A minibinder against the Ecm29 N-terminal domain protein

The target is the proteasome component Ecm29 N-terminal domain-containing protein of Plectus sambesii.

Target sequence: MSSSLTLDAEQVERNFLRLASAETPKQLEAFVLKNLVNCIDLASNANENVKTQGVELLTHLNKRLKGNEDVQLPVEQILANFQNYSSGSLSSNFAMIYIKMGYGRLGMNDQLRLLPKLLESSKGKPRRQQNELFAVSAPVFYELAGRKPVEWPALNLNKDDALRAQVLSFFADILLIPPSGAAEHAGNESTTVPSGMSKEGFDRVRTLSVNKDE

Starting binder sequence: GKTREEILEIMEEINEEAKEVFRQVSEVEKKMEKDPDDKENNKRILELIYELIRLYIRFGKAYKELIEVLREEN

Here is the predicted structure of the unmutated complex.
Amino acid sequence: MSSSLTLDAEQVERNFLRLASAETPKQLEAFVLKNLVNCIDLASNANENVKTQGVELLTHLNKRLKGNEDVQLPVEQILANFQNYSSGSLSSNFAMIYIKMGYGRLGMNDQLRLLPKLLESSKGKPRRQQNELFAVSAPVFYELAGRKPVEWPALNLNKDDALRAQVLSFFADILLIPPSGAAEHAGNESTTVPSGMSKEGFDRVRTLSVNKDE
Amino acid sequence: GKTREEILEIMEEINEEAKEVFRQVSEVEKKMEKDPDDKENNKRILELIYELIRLYIRFGKAYKELIEVLREEN
């Protein structure tokens, strides 16, 4: 076994021990800010045992993070690596979970600062992940609605035809749903997608029902 | 509070406003194809996307109210 594979196995074990020792929210935050990006990378490790243990570690971490909503995540670093993960990989899927969680926990100024990078990271992603990225940015979009265009971050939507088309499609899927279709969805306890509504539109409407006020 | 019918009327208004915004987006995009560096068209397309953002938020609020009304009817 190569020394590289041995080092990765040792890193996984060390991270389990560090996570177990992180008993307070502050300790959990210090762990996450330092180690989360490396843990996400382990989900793509060539060694199947390291990969499996990495996924187990992330699963435990997800539960801890959901219970500790004040813990900050290293969103900018995750976004940087997210661009390089293979579409559909475990690392890509886990990165998406932590981007959604972490971006939502940022203060508005940091959300505004990172919005261009968040939108840029949607390029080349499956439609579901594109929609999730646009949806998680909803409070930031609401803040922009109250500002003059000169104050908007450099979103490059006027010059990037592909990104603009993706953003416009997101809004079309939601805003052009006939009101009868939206009412049927809202009153239906079933998860069946109503006639005339796209799957993506249905998922976005469900997300809106849990969005916090501005 | 608002009735189910009042909320659905608000959602119809949002839908009609969105249709008009998308019509204007189409017109501006045609102009941008002819002159990609025109600053007025570039500003206008961002303003239209900004309006879609406002409509999206209004829609979310109306939808949340609709869910609440329908739950109370049960």
């Amino acid at each position: 076994m190569s020394s590289s594979l041995t080092l990765d196995a040792e890193q996984v074990e060390r991270n389990f021990l560090r996570l177990a020792s992180a008993e307070t929210p502050k300790q959990l935050e210090a762990f996450v800010l330092k180690n989360l990006v490396n843990c996400i990378d382990l989900a793509s490790n060539a060694n199947e045992n390291v990969k499996t243990q990495g996924v187990e570690l992330l699963t435990h971490l997800n539960k801890r993070l959901k219970g500790n909503e004040d813990v900050q995540l290293p969103v900018e670093q995750i976004l940087a690596n997210f661009q390089n993960y293979s579409s559909g990989s475990l690392s890509s899927n886990f990165a998406m979970i932590y981007i959604k969680m972490g971006y939502g926990r940022l203060g508005m100024n940091d959300q505004l600062r990172l919005l261009p990078k968040l939108l840029e990271s949607s390029k080349g992603k499956p439609r579901r992940q594109q929609n999730e990225l646009f949806a998680v940015s909803a409070p930031v979009f609401y803040e922009l609605a109250g500002r003059k265009p000169v104050e908007w971050p450099a979103l490059n939507l006027n010059k990037d035809d592909a990104l603009r088309a993706q953003v416009l499609s997101f809004f079309a899927d939601i805003l052009l749903i006939p009101p009868s279709g939206a009412a049927e969805h809202a009153g239906n306890e079933s998860t069946t997608v109503p006639s005339g509504m796209s799957k993506e539109g249905f998922d976005r409407v469900r997300t809106l029902s849990v969005n916090k006020d501005e | 509070g608002k009735t189910r019918e009042e909320i659905l009327e608000i959602m119809e208004e949002i839908n009609e406003e969105a249709k008009e915004v998308f019509r204007q987006v189409s017109e501006v995009e045609k102009k941008m194809e002819k002159d990609p560096d025109d600053k007025e068209n570039n500003k206008r397309i961002l303003e239209l996307i900004y309006e879609l953002i406002r409509l999206y938020i209004r829609f979310g609020k109306a939808y949340k109210e609709l869910i609440e009304v329908l739950r109370e009817e049960n």

All structures and binding outcomes here are computed predictions, not laboratory measurements.

After the first step, L46Q, the binder is predicted to hold the target about as tightly as the starting design does. Leu46, on the binder's second helix, lies against target Trp152, Leu157 and Asn158. Glutamine trades these contacts for a hydrogen bond to the backbone of target Leu155, apparently an even exchange. The starting design remains the reference, which only an improvement replaces.

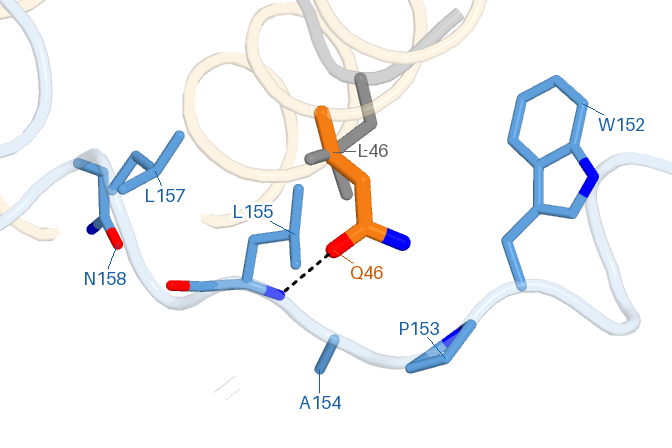
L46Q near target Trp152, Leu155, Leu157 and Asn158, with the old side chain gray, the new one orange and target residues blue. Only one of the repeated predictions is pictured each time, with dashes for its possible hydrogen bonds; only those that persist from model to model count as bonds in the text.

According to the model, I53K/Y56F/F59W decreases binding. In the second helix, Lys53 leaves target Phe141 and Phe171 for Trp152, Phe56 loses target Ala138, and positions 56 and 59 both lose target Leu208. A charge in aromatic surroundings is a plausible cost, although the three mutations cannot be judged separately.

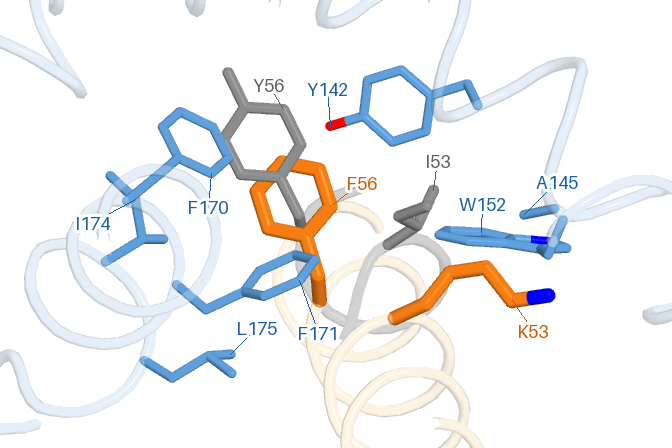
Y56F and I53K among target Trp152, Phe170, Phe171 and Ile174.

The next step is R54Q, and predicted affinity is maintained. Binder Arg54 rests on target Ala145 and hydrogen-bonds to its backbone. Glutamine keeps the bond without the packing, which suggests that a positive charge is unnecessary here.

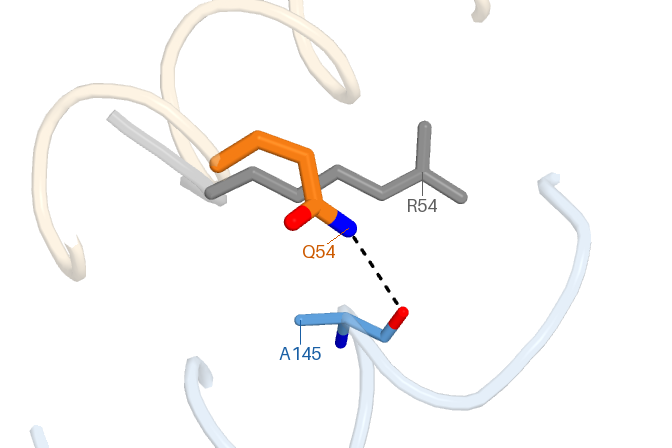
R54Q beside target Ala145.

With Y63H in place, the modelled binder engages the target as well as the reference does. Tyr63, late in the second helix, hydrogen-bonds to target His185 and touches Ala186, Val205 and Ser209. Histidine instead meets target Leu208, which binder Tyr56 and Phe59 release. The tyrosine's contacts appear replaceable.

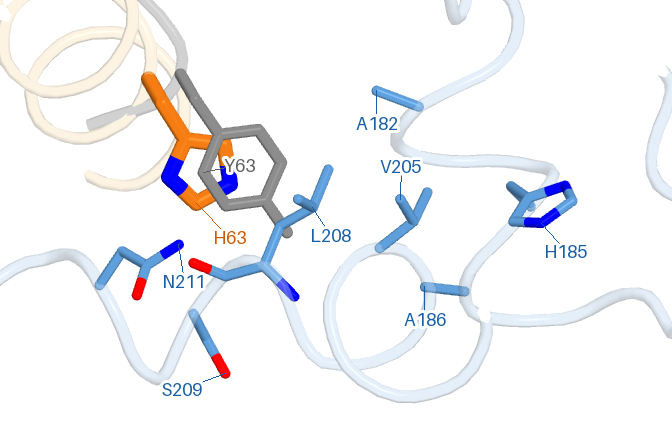
Y63H near target His185, Ala186, Val205, Leu208 and Ser209.

The predicted consequence of Y50Q/L52V for complex formation is a gain. Midway along the second helix, Tyr50 leans on target Ala145 and Trp152. Glutamine keeps both, adds Pro149, and hydrogen-bonds to the target backbone at Leu144, Ala145 and Arg147. Binder Val52 touches target Phe171 as leucine did. An amide suits the exposed backbone where a target helix ends and may explain the gain, though neither mutation is tested alone. This design becomes the reference.

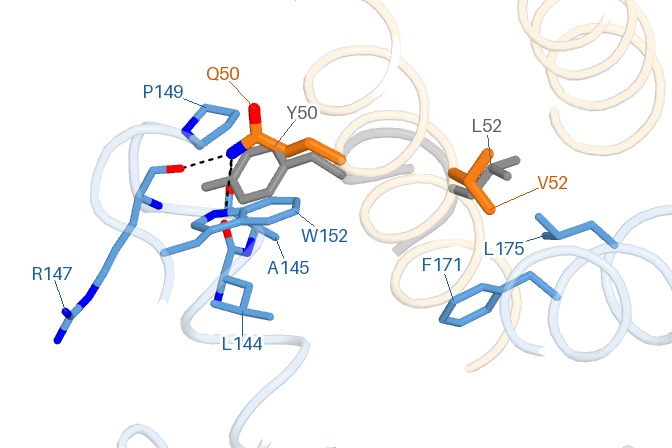
Y50Q/L52V with target Leu144, Ala145, Arg147, Pro149, Trp152 and Phe171.

N15V/Q50I makes the binder's computed hold looser. Asn15, on the first helix, hydrogen-bonds to the backbone of target Leu175 and Ile177, whereas valine only touches Pro179. Binder Ile50 stays against target Ala145 and Trp152 but loses Pro149 and the backbone bonds. Neither new side chain can form hydrogen bonds, so either could contribute to the loss.

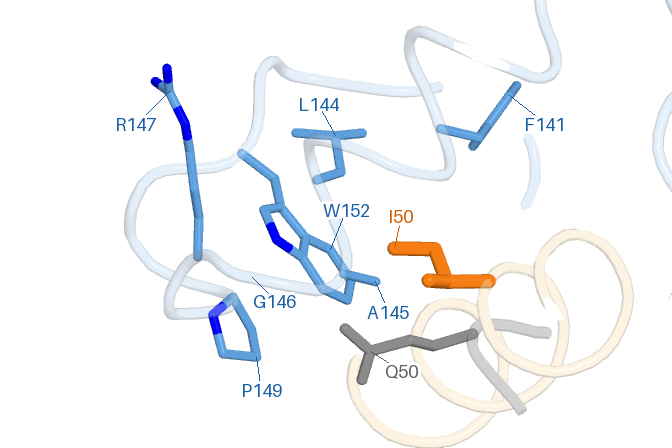
Q50I near target Leu144, Ala145, Arg147, Pro149 and Trp152.

After L46F/R54Q, the binder is expected to hold the target more loosely than the reference does. Binder Phe46 gains target Trp152 but loses Leu157, while Gln54 keeps its bond to target Ala145. Since R54Q alone was neutral earlier, suspicion falls on the rigid phenyl ring, which may fit this site poorly.

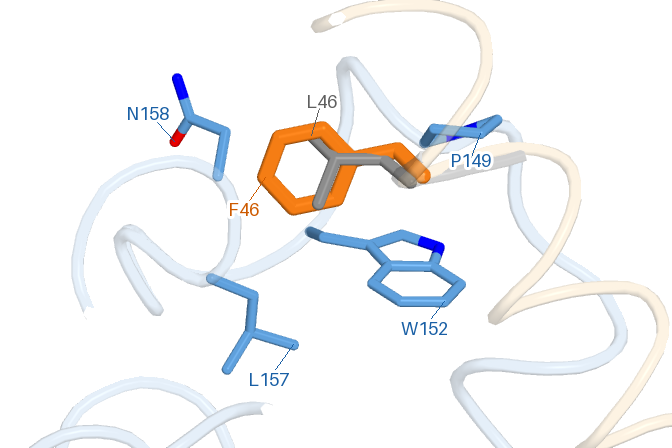
L46F among target Pro149, Trp152, Leu157 and Asn158.

In the model, I57V increases binding. Both side chains at this second-helix position touch target Tyr142. With valine, binder Ile53 also reaches target Ala145, although binder Gln50 loses its bond to target Leu144. Removing a methyl group may let the helix settle more comfortably, but the contacts give no clear explanation. Val57 joins the reference.

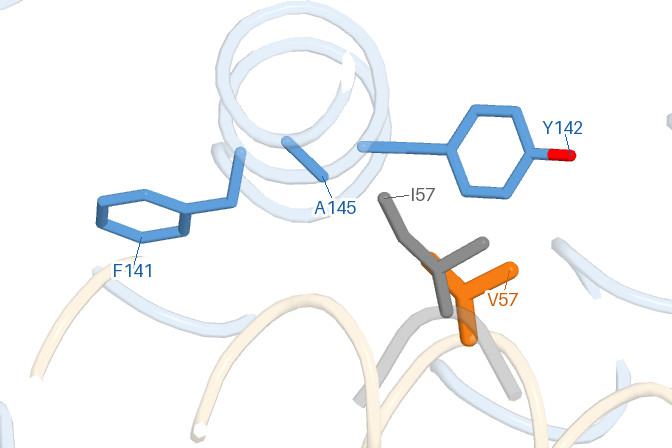
I57V beside target Phe141, Tyr142 and Ala145.

With N42V/L66S, predicted affinity is unchanged. Near the start of the second helix, Val42 preserves the contact with target Asn158. Toward its far end, Ser66 gives up the leucine's contact with the target. That peripheral packing seems to contribute little.

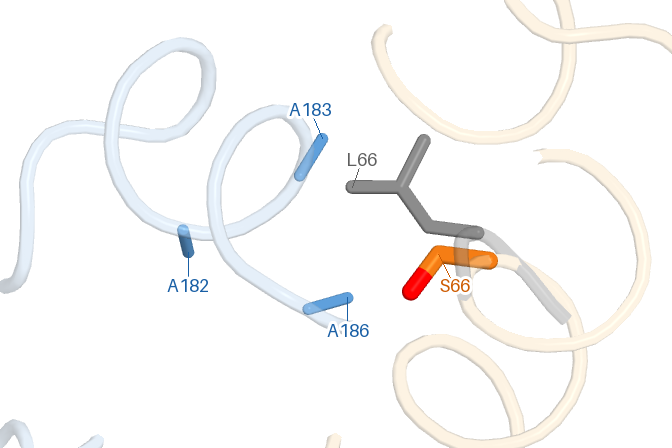
L66S near target Ala182, Ala183 and Ala186.

Carrying N42F/L46M/R71A, the binder is predicted to engage the target as well as the reference does. Binder Phe42 still meets target Asn158, and Ala71 loses only a glancing contact with target Glu189. Binder Met46 adds target Trp152 while retaining Leu157, so a flexible chain may be easier to accommodate there than a ring.

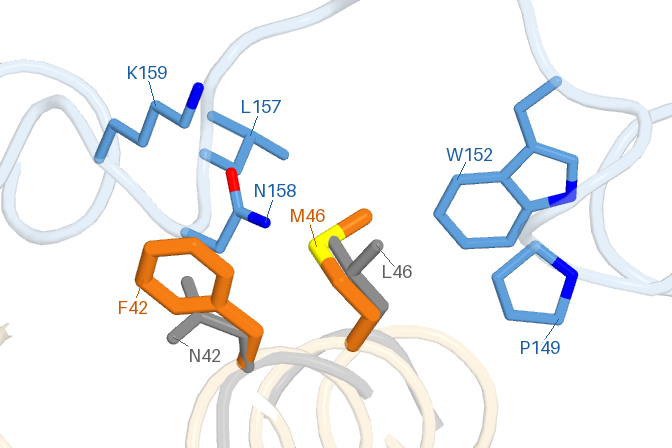
L46M and N42F with target Pro149, Trp152, Leu157 and Asn158.

E12M/F22I/E29Q makes no appreciable difference to modelled complex formation. All three lie on the first helix. Met12 keeps target Pro179, but Ile22 merely grazes target Ala172, where phenylalanine also covered Leu168, Phe171 and Leu176. Gln29 replaces a salt bridge to target Arg164 with a hydrogen bond. New contacts elsewhere, including binder Ile49 with target Leu168, may compensate.

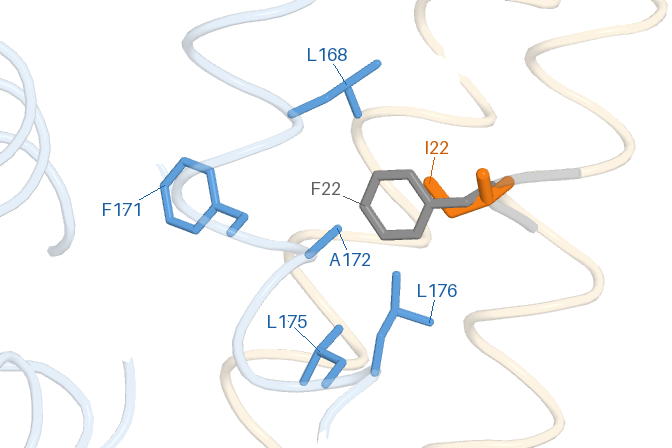
F22I facing target Leu168, Phe171, Ala172 and Leu176.

N15M/R54Q/L70I leaves the computed hold neither tighter nor looser. Binder Met15 forfeits the bonds to target Leu175 and Ile177, Gln54 keeps target Ala145, and Ile70 loses target Ala186 and Gly187. Tolerance of methionine at position 15 hints that Q50I was the costlier half of N15V/Q50I, though valine may carry its own penalty.

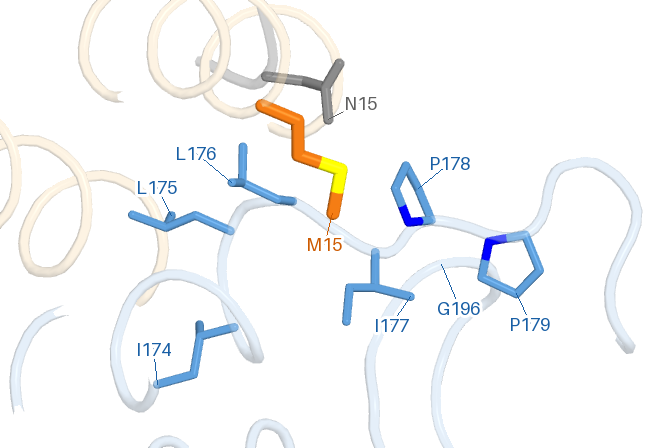
N15M near target Leu175, Leu176, Ile177 and Gly196.

After I14L/I53M/F59H, the binder is predicted to grip the target more tightly than the reference does. Binder Met53 retains target Phe141, Ala145, Trp152 and Phe171 and extends to Leu144. His59 lies against target Ile174 and Leu175 as phenylalanine did, and Leu14, on the first helix, loses a faint contact with target Leu175. Pliable, nonpolar methionine may fill the aromatic pocket better, but its share is not isolated. All three mutations enter the reference.

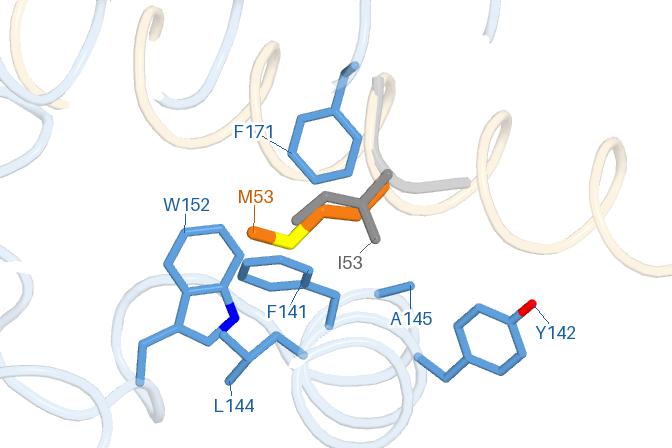
I53M among target Phe141, Leu144, Ala145, Trp152 and Phe171.

According to the model, F22L/N42S/K64A leaves binding unaffected. Binder Leu22 keeps only target Ala172, Ser42 hydrogen-bonds to target Asn158, and position 64 has no lasting contact before or after. Once again, the broad footprint of binder Phe22 seems to matter less than its size suggests.

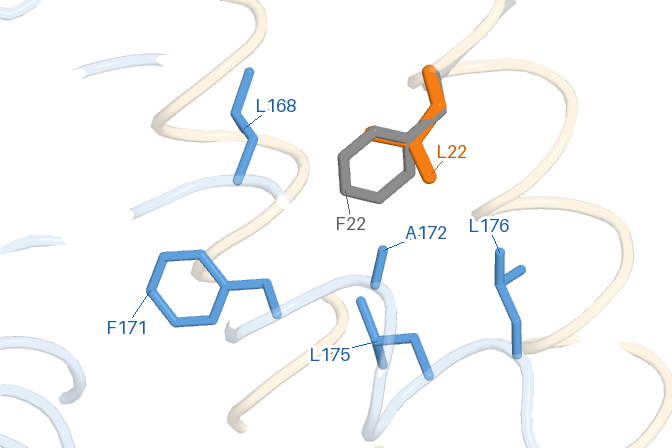
F22L facing target Leu168, Phe171, Ala172 and Leu176.

L66E follows, and expected affinity holds steady. Binder Leu66 touches target Ala183, whereas glutamate finds no stable partner. At this edge of the interface, the charge can probably remain in water at little cost.

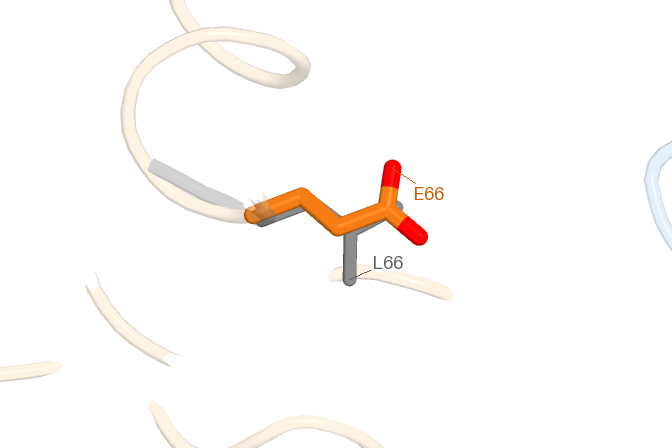
L66E, with the old binder overlaid on the new pose and no target residue near enough to draw.

With E29R/I45M/Q50E in place, predicted engagement is far worse than for the reference. Binder Arg29 loses the salt bridge to target Arg164 and brings a like charge to its vicinity. Met45, on the second helix, keeps target Arg164 but loses Asn158. Binder Glu50 loses the backbone bonds to target Ala145 and Arg147, presumably because a carboxylate cannot donate hydrogen bonds to carbonyls. Both charge changes are plausible causes, in unknown proportion.

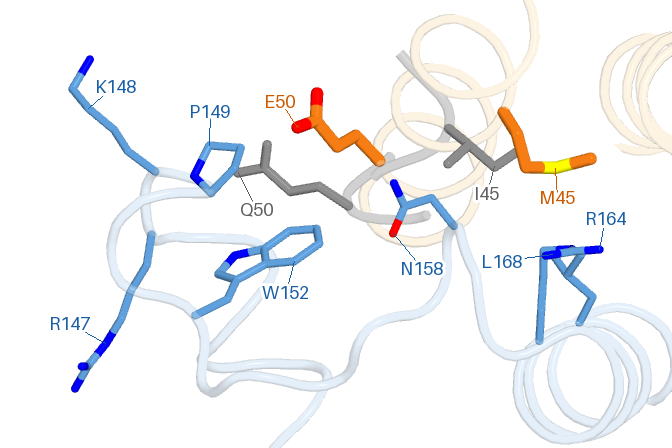
Q50E and I45M with target Arg147, Pro149, Trp152, Asn158 and Arg164.

The computed consequence of N15Q/R54Q/Y63Q for complex formation is negligible. Binder Gln15 bonds to the backbone of target Leu176 and Ile177, though no longer Leu175, and Gln54 preserves the contacts with target Ala145. Gln63 lets go of target His185 and Ala186, again suggesting that the tyrosine is dispensable.

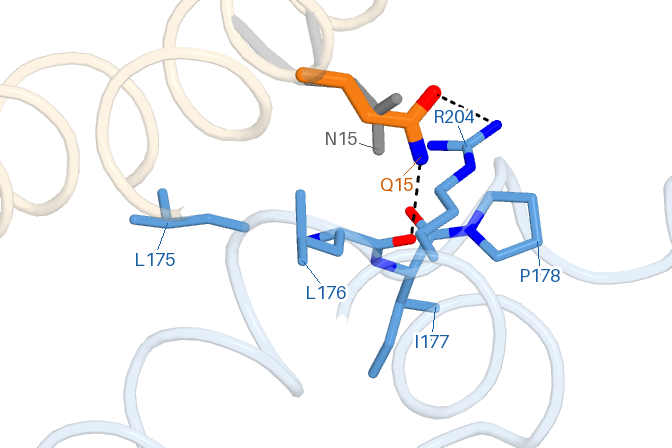
N15Q near target Leu175, Leu176 and Ile177, with the old binder overlaid on the new pose.

I67L neither tightens nor loosens the predicted hold. Near the end of the second helix, isoleucine brushes target Ala186 and leucine brushes Ser190. Such marginal contact probably offers little basis for preferring either isomer.

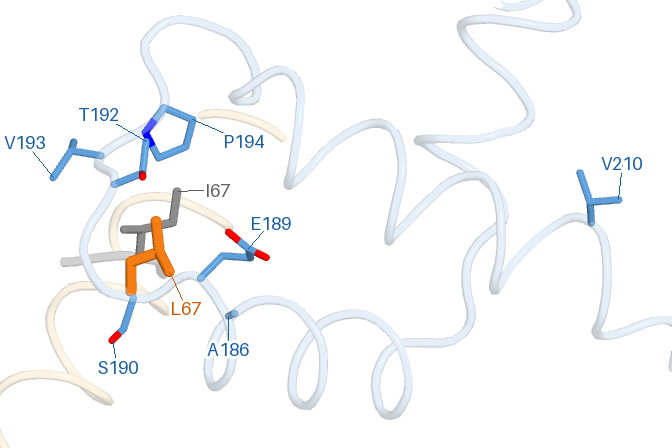
I67L near target Ala186, Glu189 and Ser190.

The best design is the reference established by I14L/I53M/F59H. It carries I14L/Y50Q/L52V/I53M/I57V/F59H and is predicted to bind far better than the starting design, with a confidently modelled interface.

Final binder sequence: GKTREEILEIMEELNEEAKEVFRQVSEVEKKMEKDPDDKENNKRILELIQEVMRLYVRHGKAYKELIEVLREEN

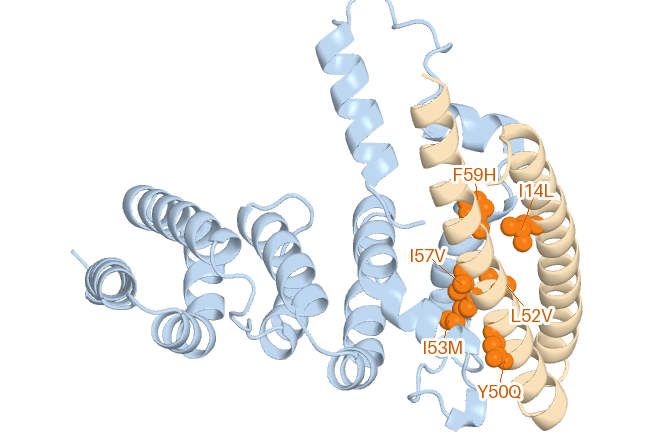
The whole final complex, with the target pale blue, the binder pale orange and side chains that differ from the start as orange spheres.

For this target, the predictions favor a close fit along the middle of the binder's second helix. The preferred combination has glutamine at 50, bonding to the backbone of target Ala145 and Arg147, flexible nonpolar methionine at 53 among target Phe141, Trp152 and Phe171, and compact valine at 57 against target Tyr142. Only the benefit of Val57 is shown in isolation. Around them, binder Val52, Tyr56 and His59 help cover target Phe171, Ile174 and Leu175, leucine or methionine suits position 46, and glutamate or glutamine at 29 partners target Arg164.

The predictions argue against lysine at binder position 53, isoleucine or glutamate at 50, phenylalanine at 46 and arginine at 29, each warning being inferred from combined mutations. Binder positions 22, 42, 54, 63, 66 and 67 accept substitutions with little predicted change, as does 15 with glutamine or methionine, so they appear to offer less leverage than the center of the interface.